Q: The target is a putative snRNP Sm-like protein: MDQARPLDALNRGRDKRVIIDLKNSKQFIGTLKAFDIHINTVLEDAEERVDGEAKRKLGTVFIRGDTIVSISLEK

The starting nanobody, numbered sequentially like the target, is: QVQLQESGGGLVQPGSSLRLSCAASGFTFSSYMMAWVRQAPGKGPEWVSSISDDGSLTWYATSVKGRFSISRDNPSKTLYLQMNSLRPEDSAVYYCARIKFDGIAGNYDYRGQGTQVTVSS

A: The structures and effects on binding are all computed, so they are presumably sensible estimates, but none is a measurement.

Q: What does the first round do with N to T at position 107, in the binder's CDR3?

A: This variant is predicted to bind far more tightly and becomes the working design. N107 only grazes target L58, T60 and V61, and threonine grazes just T60 and V61, so the contacts do not explain the gain.

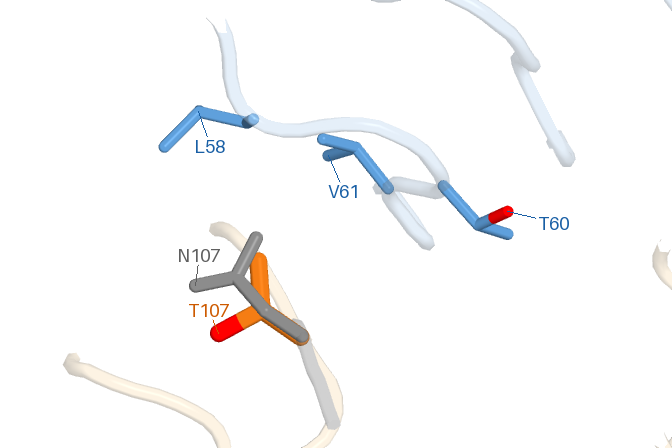
N to T at position 107 near target L58, T60 and V61, with the old side chain gray, the new one orange and target residues blue. Dashes in these pictures mark polar contacts in a single prediction; the description keeps to bonds found in a majority of the models.

Q: What about I to G at position 99, also in CDR3?

A: That is predicted to be very harmful, so I99 stays. Isoleucine rests against target F62, a strand residue, while the glycine variant cannot be placed reliably. Removing the side chain probably costs hydrophobic contact and loosens the loop.

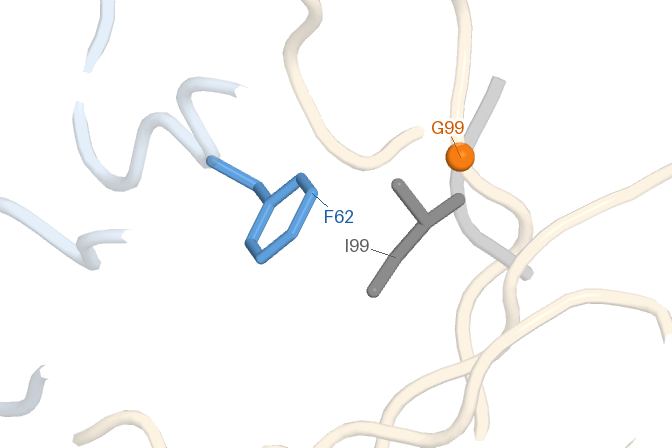
I to G at position 99, beside target F62.

Q: And T to Q at position 107?

A: Predicted binding is about the same, and the working design keeps T107. Glutamine lies against target L58 and hydrogen bonds to its backbone, but this brings no evident advantage over threonine's light touch.

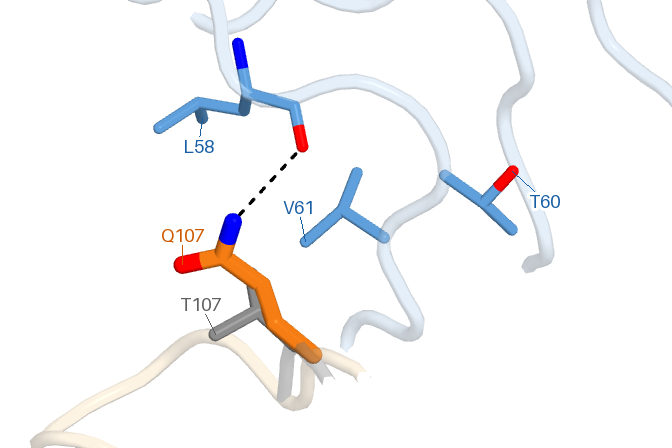
T to Q at position 107, with target L58, T60 and V61.

Q: How does F to P at position 101 in CDR3 fare?

A: It is predicted to bind far more weakly and is dropped. F101 lies against target F62 and R64, and with proline there is no dependable pose. The aromatic ring likely suits both neighbours, and proline may also distort the loop.

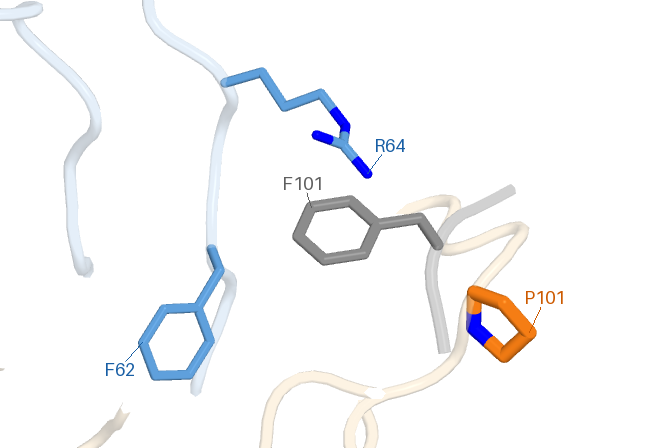
F to P at position 101, overlaid on the earlier pose with target F62 and R64.

Q: In CDR2, what comes of W to Q at position 59?

A: The change is predicted to be helpful and is carried forward. Tryptophan covers target A34, F35 and D36 and hydrogen bonds to D36. Glutamine keeps the A34 contact and bonds to the backbone of target N40. Elsewhere, binder L57 now meets target H38, while binder T62 and the backbone of binder Y60 hydrogen bond to target R14. The slimmer side chain may let this region settle better.

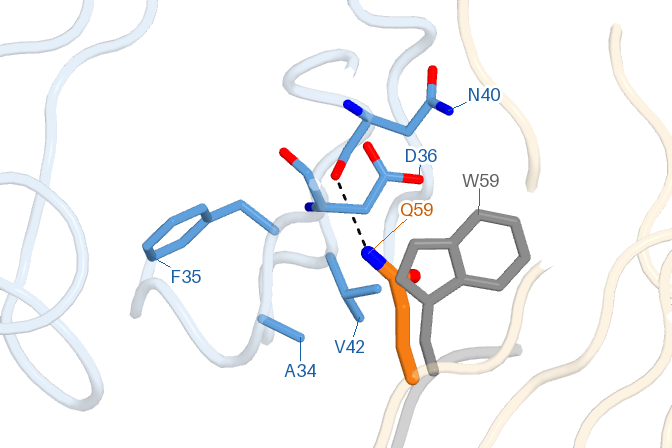
W to Q at position 59, with target A34, F35, D36 and N40.

Q: What happens with G to F at position 106 in CDR3?

A: The variant is predicted to bind much more weakly, so glycine remains. The backbones of binder G106 and target F62 share a hydrogen bond, and phenylalanine leaves the pose uncertain. Such a close approach probably leaves no room for a ring.

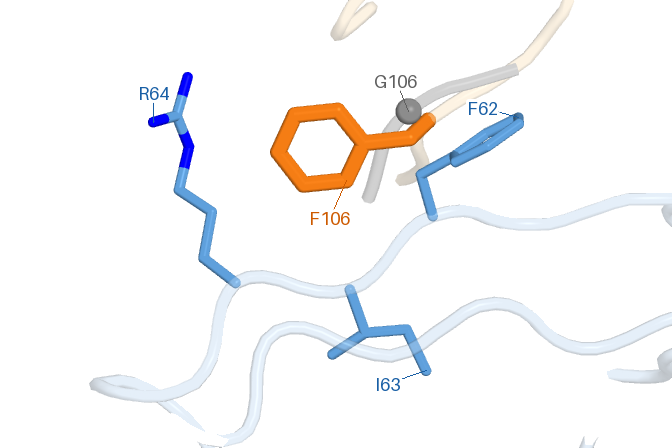
G to F at position 106, overlaid on the earlier pose with target F62, I63 and R64.

Q: Suppose Q to L at position 59 comes with G to Q at position 106?

A: Together they are predicted to be very harmful, and neither is kept. Binder Q59 and G106 hydrogen bond to the target backbone at N40 and F62 respectively, whereas this variant has no trustworthy placement. The previous round casts suspicion on position 106, but leucine also lacks glutamine's bonding group, so the blame cannot be assigned.

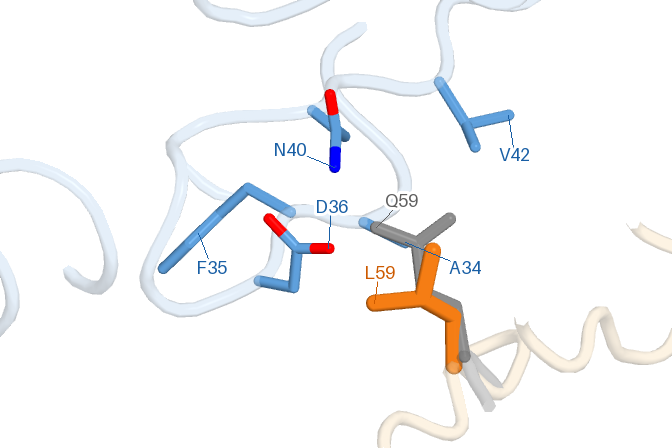
Q to L at position 59, with target A34, D36 and N40.

Q: What does T to P at position 107 do?

A: It is predicted to bind far more weakly, so T107 stays. Threonine only brushes target T60 and V61, yet proline yields no convincing pose. Since glutamine is tolerated here, the likely trouble is proline's constraint on the backbone next to binder G106.

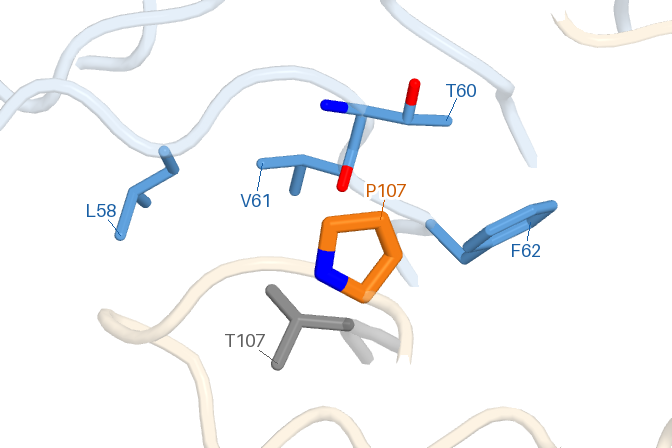
T to P at position 107, overlaid on the earlier pose with target T60, V61 and F62.

Q: How about Q to H at position 59 plus I to K at position 104, in CDR3?

A: The pair is predicted to be harmless but no better, leaving the working design unchanged. Histidine contacts target A34, D36 and V42, with a hydrogen bond to D36 replacing the one to N40. Isoleucine sits against target L22, N24 and T67, while lysine merely skims the latter two. Both changes could be neutral, or they could cancel.

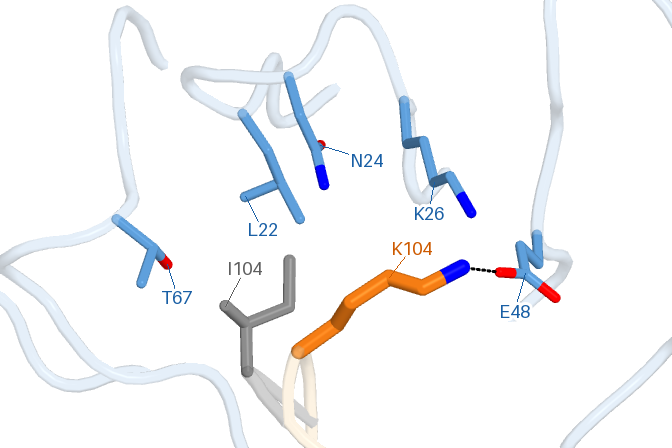
I to K at position 104, with target L22, N24 and T67.

Q: And G to Y at position 103, in CDR3?

A: This one is predicted to be harmful and is set aside. Either residue hardly reaches target R64, but hydrogen bonds disappear elsewhere, from the backbone of binder Y60 to target R14 and from binder T62 to target D15. Replacing the flexible glycine may shift how the whole binder sits.

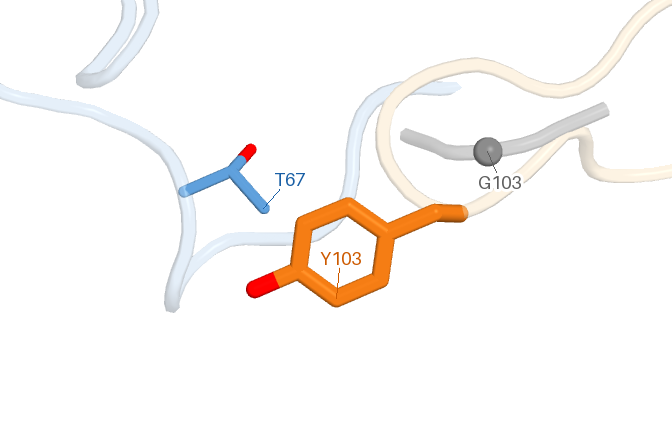
G to Y at position 103, with target T67.

Q: What is the result of I to L at position 99?

A: The leucine variant is predicted to bind much more weakly, so isoleucine is retained. Both touch target F62, and the contacts offer no explanation. With glycine also faring badly, the position may need isoleucine's particular branched shape.

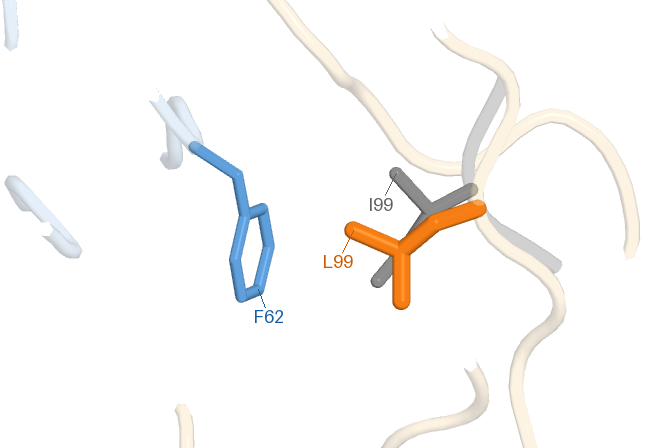
I to L at position 99, beside target F62.

Q: This round pairs I to W at position 104 with A to I at position 105, both in CDR3. What follows?

A: The design is predicted to bind more tightly, and both changes enter the working design. Tryptophan keeps the contacts with target L22, N24 and T67 and adds K23. Isoleucine keeps alanine's contact with target F28 and also reaches V61. Larger hydrophobic side chains seem to cover this patch more fully, though neither can be credited alone.

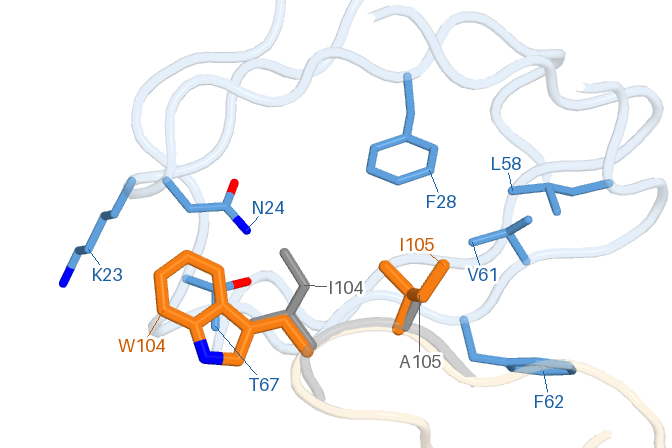
I to W at position 104 and A to I at position 105, with target K23, N24, F28, V61 and T67.

Q: What about I to V at position 105 with Y to F at position 108, again in CDR3?

A: They are predicted to be harmful together and are not kept. Position 105 still meets target F28 and V61, and position 108 still meets target T60 and F62. The missing methyl group or hydroxyl might matter, but the contacts cannot say which.

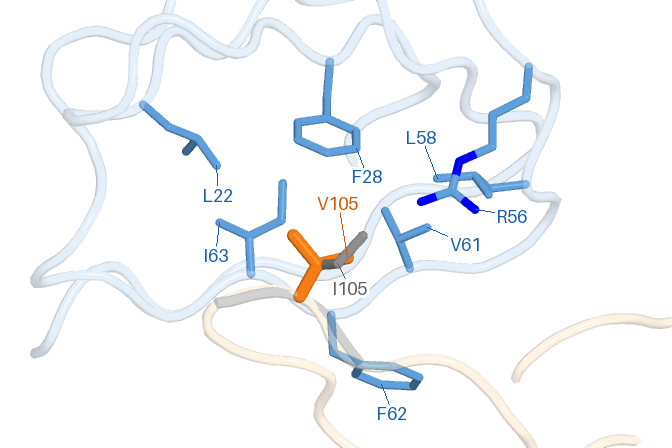
I to V at position 105, with target F28 and V61.

Q: And if Y to F at position 108 comes with L to F at position 57, in CDR2?

A: That variant is predicted to bind more weakly, so L57 and Y108 remain. Position 108 keeps its partners, while position 57 moves from target H38 to D36. Binder Q59 loses target A34, and binder S50 gains target F62. The CDR2 rearrangement could be responsible, but so could F108, which this round shares with the previous one.

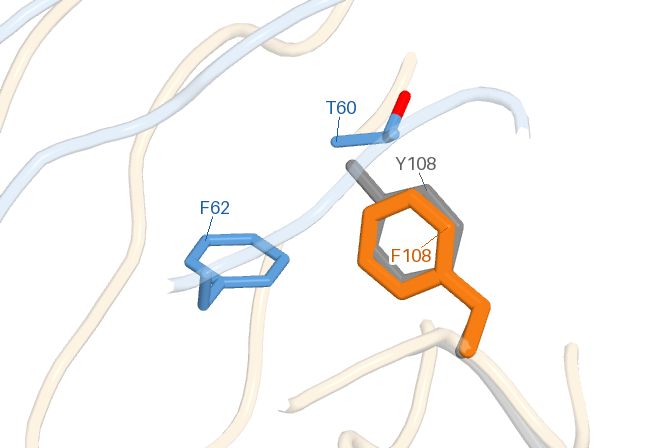
Y to F at position 108, with target T60 and F62.

Q: How does Y to V at position 108 do alone?

A: It is predicted to be very harmful and is dropped. Tyrosine lies across target T60 and F62, whereas valine holds no consistent contact, probably because it is too short. Binder S50 gains contact with target F62 without making up the loss.

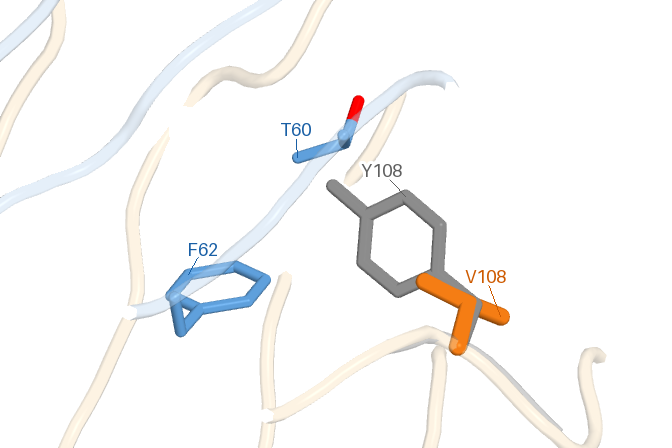
Y to V at position 108, with target T60 and F62.

Q: What comes of S to D at position 50, in CDR2?

A: With aspartate the design is predicted to bind more weakly, so serine stays. S50 just brushes target V42 and F62, while aspartate presses against F62. Binder Q59 switches its hydrogen bond from the backbone of target N40 to that of D36, and binder I105 gains target I63. A charge in these hydrophobic surroundings is probably costly.

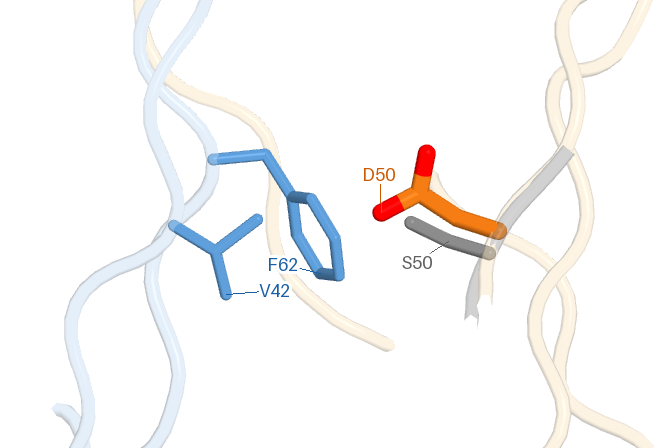
S to D at position 50, with target V42 and F62.

Q: What about Q to W at position 59, restoring the starting residue?

A: The reversal is predicted to be harmful, and Q59 is kept. Tryptophan hydrogen bonds to target D36 and contacts D36, N40 and F62, but gives up A34 and the N40 backbone bond. Binder W47 gains target T60, yet binder W47 and I99 both lose target F62, and binder L57 loses target H38. The bulky ring appears to displace useful neighbours.

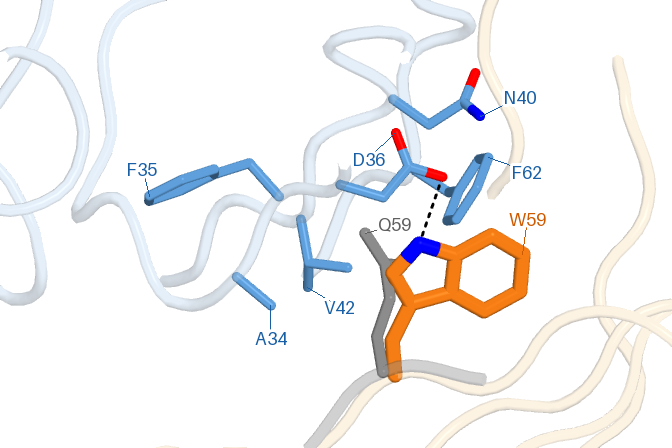
Q to W at position 59, with target A34, D36, N40 and F62.

Q: And Y to Q at position 108?

A: It is predicted to bind more weakly, so tyrosine stays. Glutamine does not maintain the contacts with target T60 and F62, although binder S50 again meets F62. The penalty is milder than with valine, but both suggest that this surface suits a broad ring.

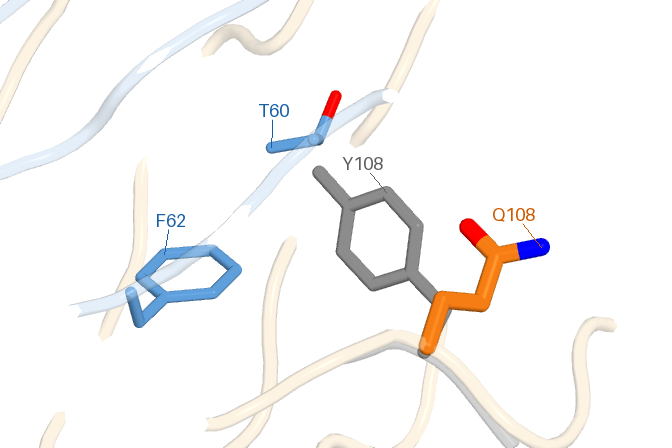
Y to Q at position 108, with target T60 and F62.

Q: Which design comes out best overall?

A: It is the working design with Q59, W104, I105 and T107. It is predicted to bind far more tightly than the start, with moderate confidence in the modelled interface.

Its sequence is: QVQLQESGGGLVQPGSSLRLSCAASGFTFSSYMMAWVRQAPGKGPEWVSSISDDGSLTQYATSVKGRFSISRDNPSKTLYLQMNSLRPEDSAVYYCARIKFDGWIGTYDYRGQGTQVTVSS

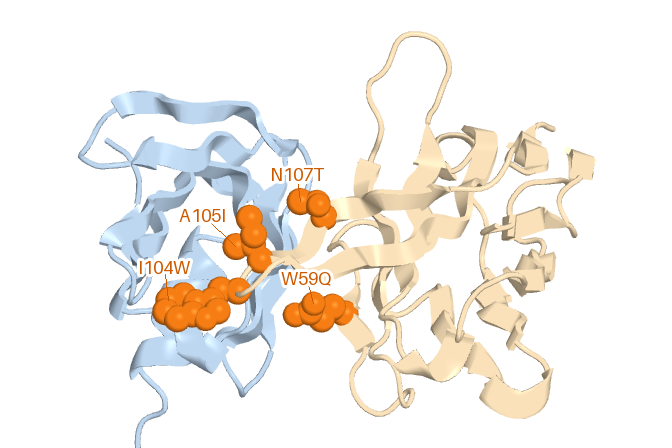
The whole final complex, with the target pale blue, the binder pale orange and side chains that differ from the start as orange spheres.

Q: What does this target want from a binder?

A: The predictions favor hydrophobic and aromatic side chains around target F62, supplied by binder M33, W47, I99, F101 and Y108, with G106 hydrogen bonding to its backbone. They prefer isoleucine even over leucine at binder position 99, and favor the large hydrophobic pair W104 and I105 over the patch around target L22, F28 and V61. Glutamine suits binder position 59 better than tryptophan, and threonine or glutamine suits position 107. They disfavor bulk in place of binder G103 or G106, proline at 101 or 107, a negative charge at 50, and loss of the ring at 108.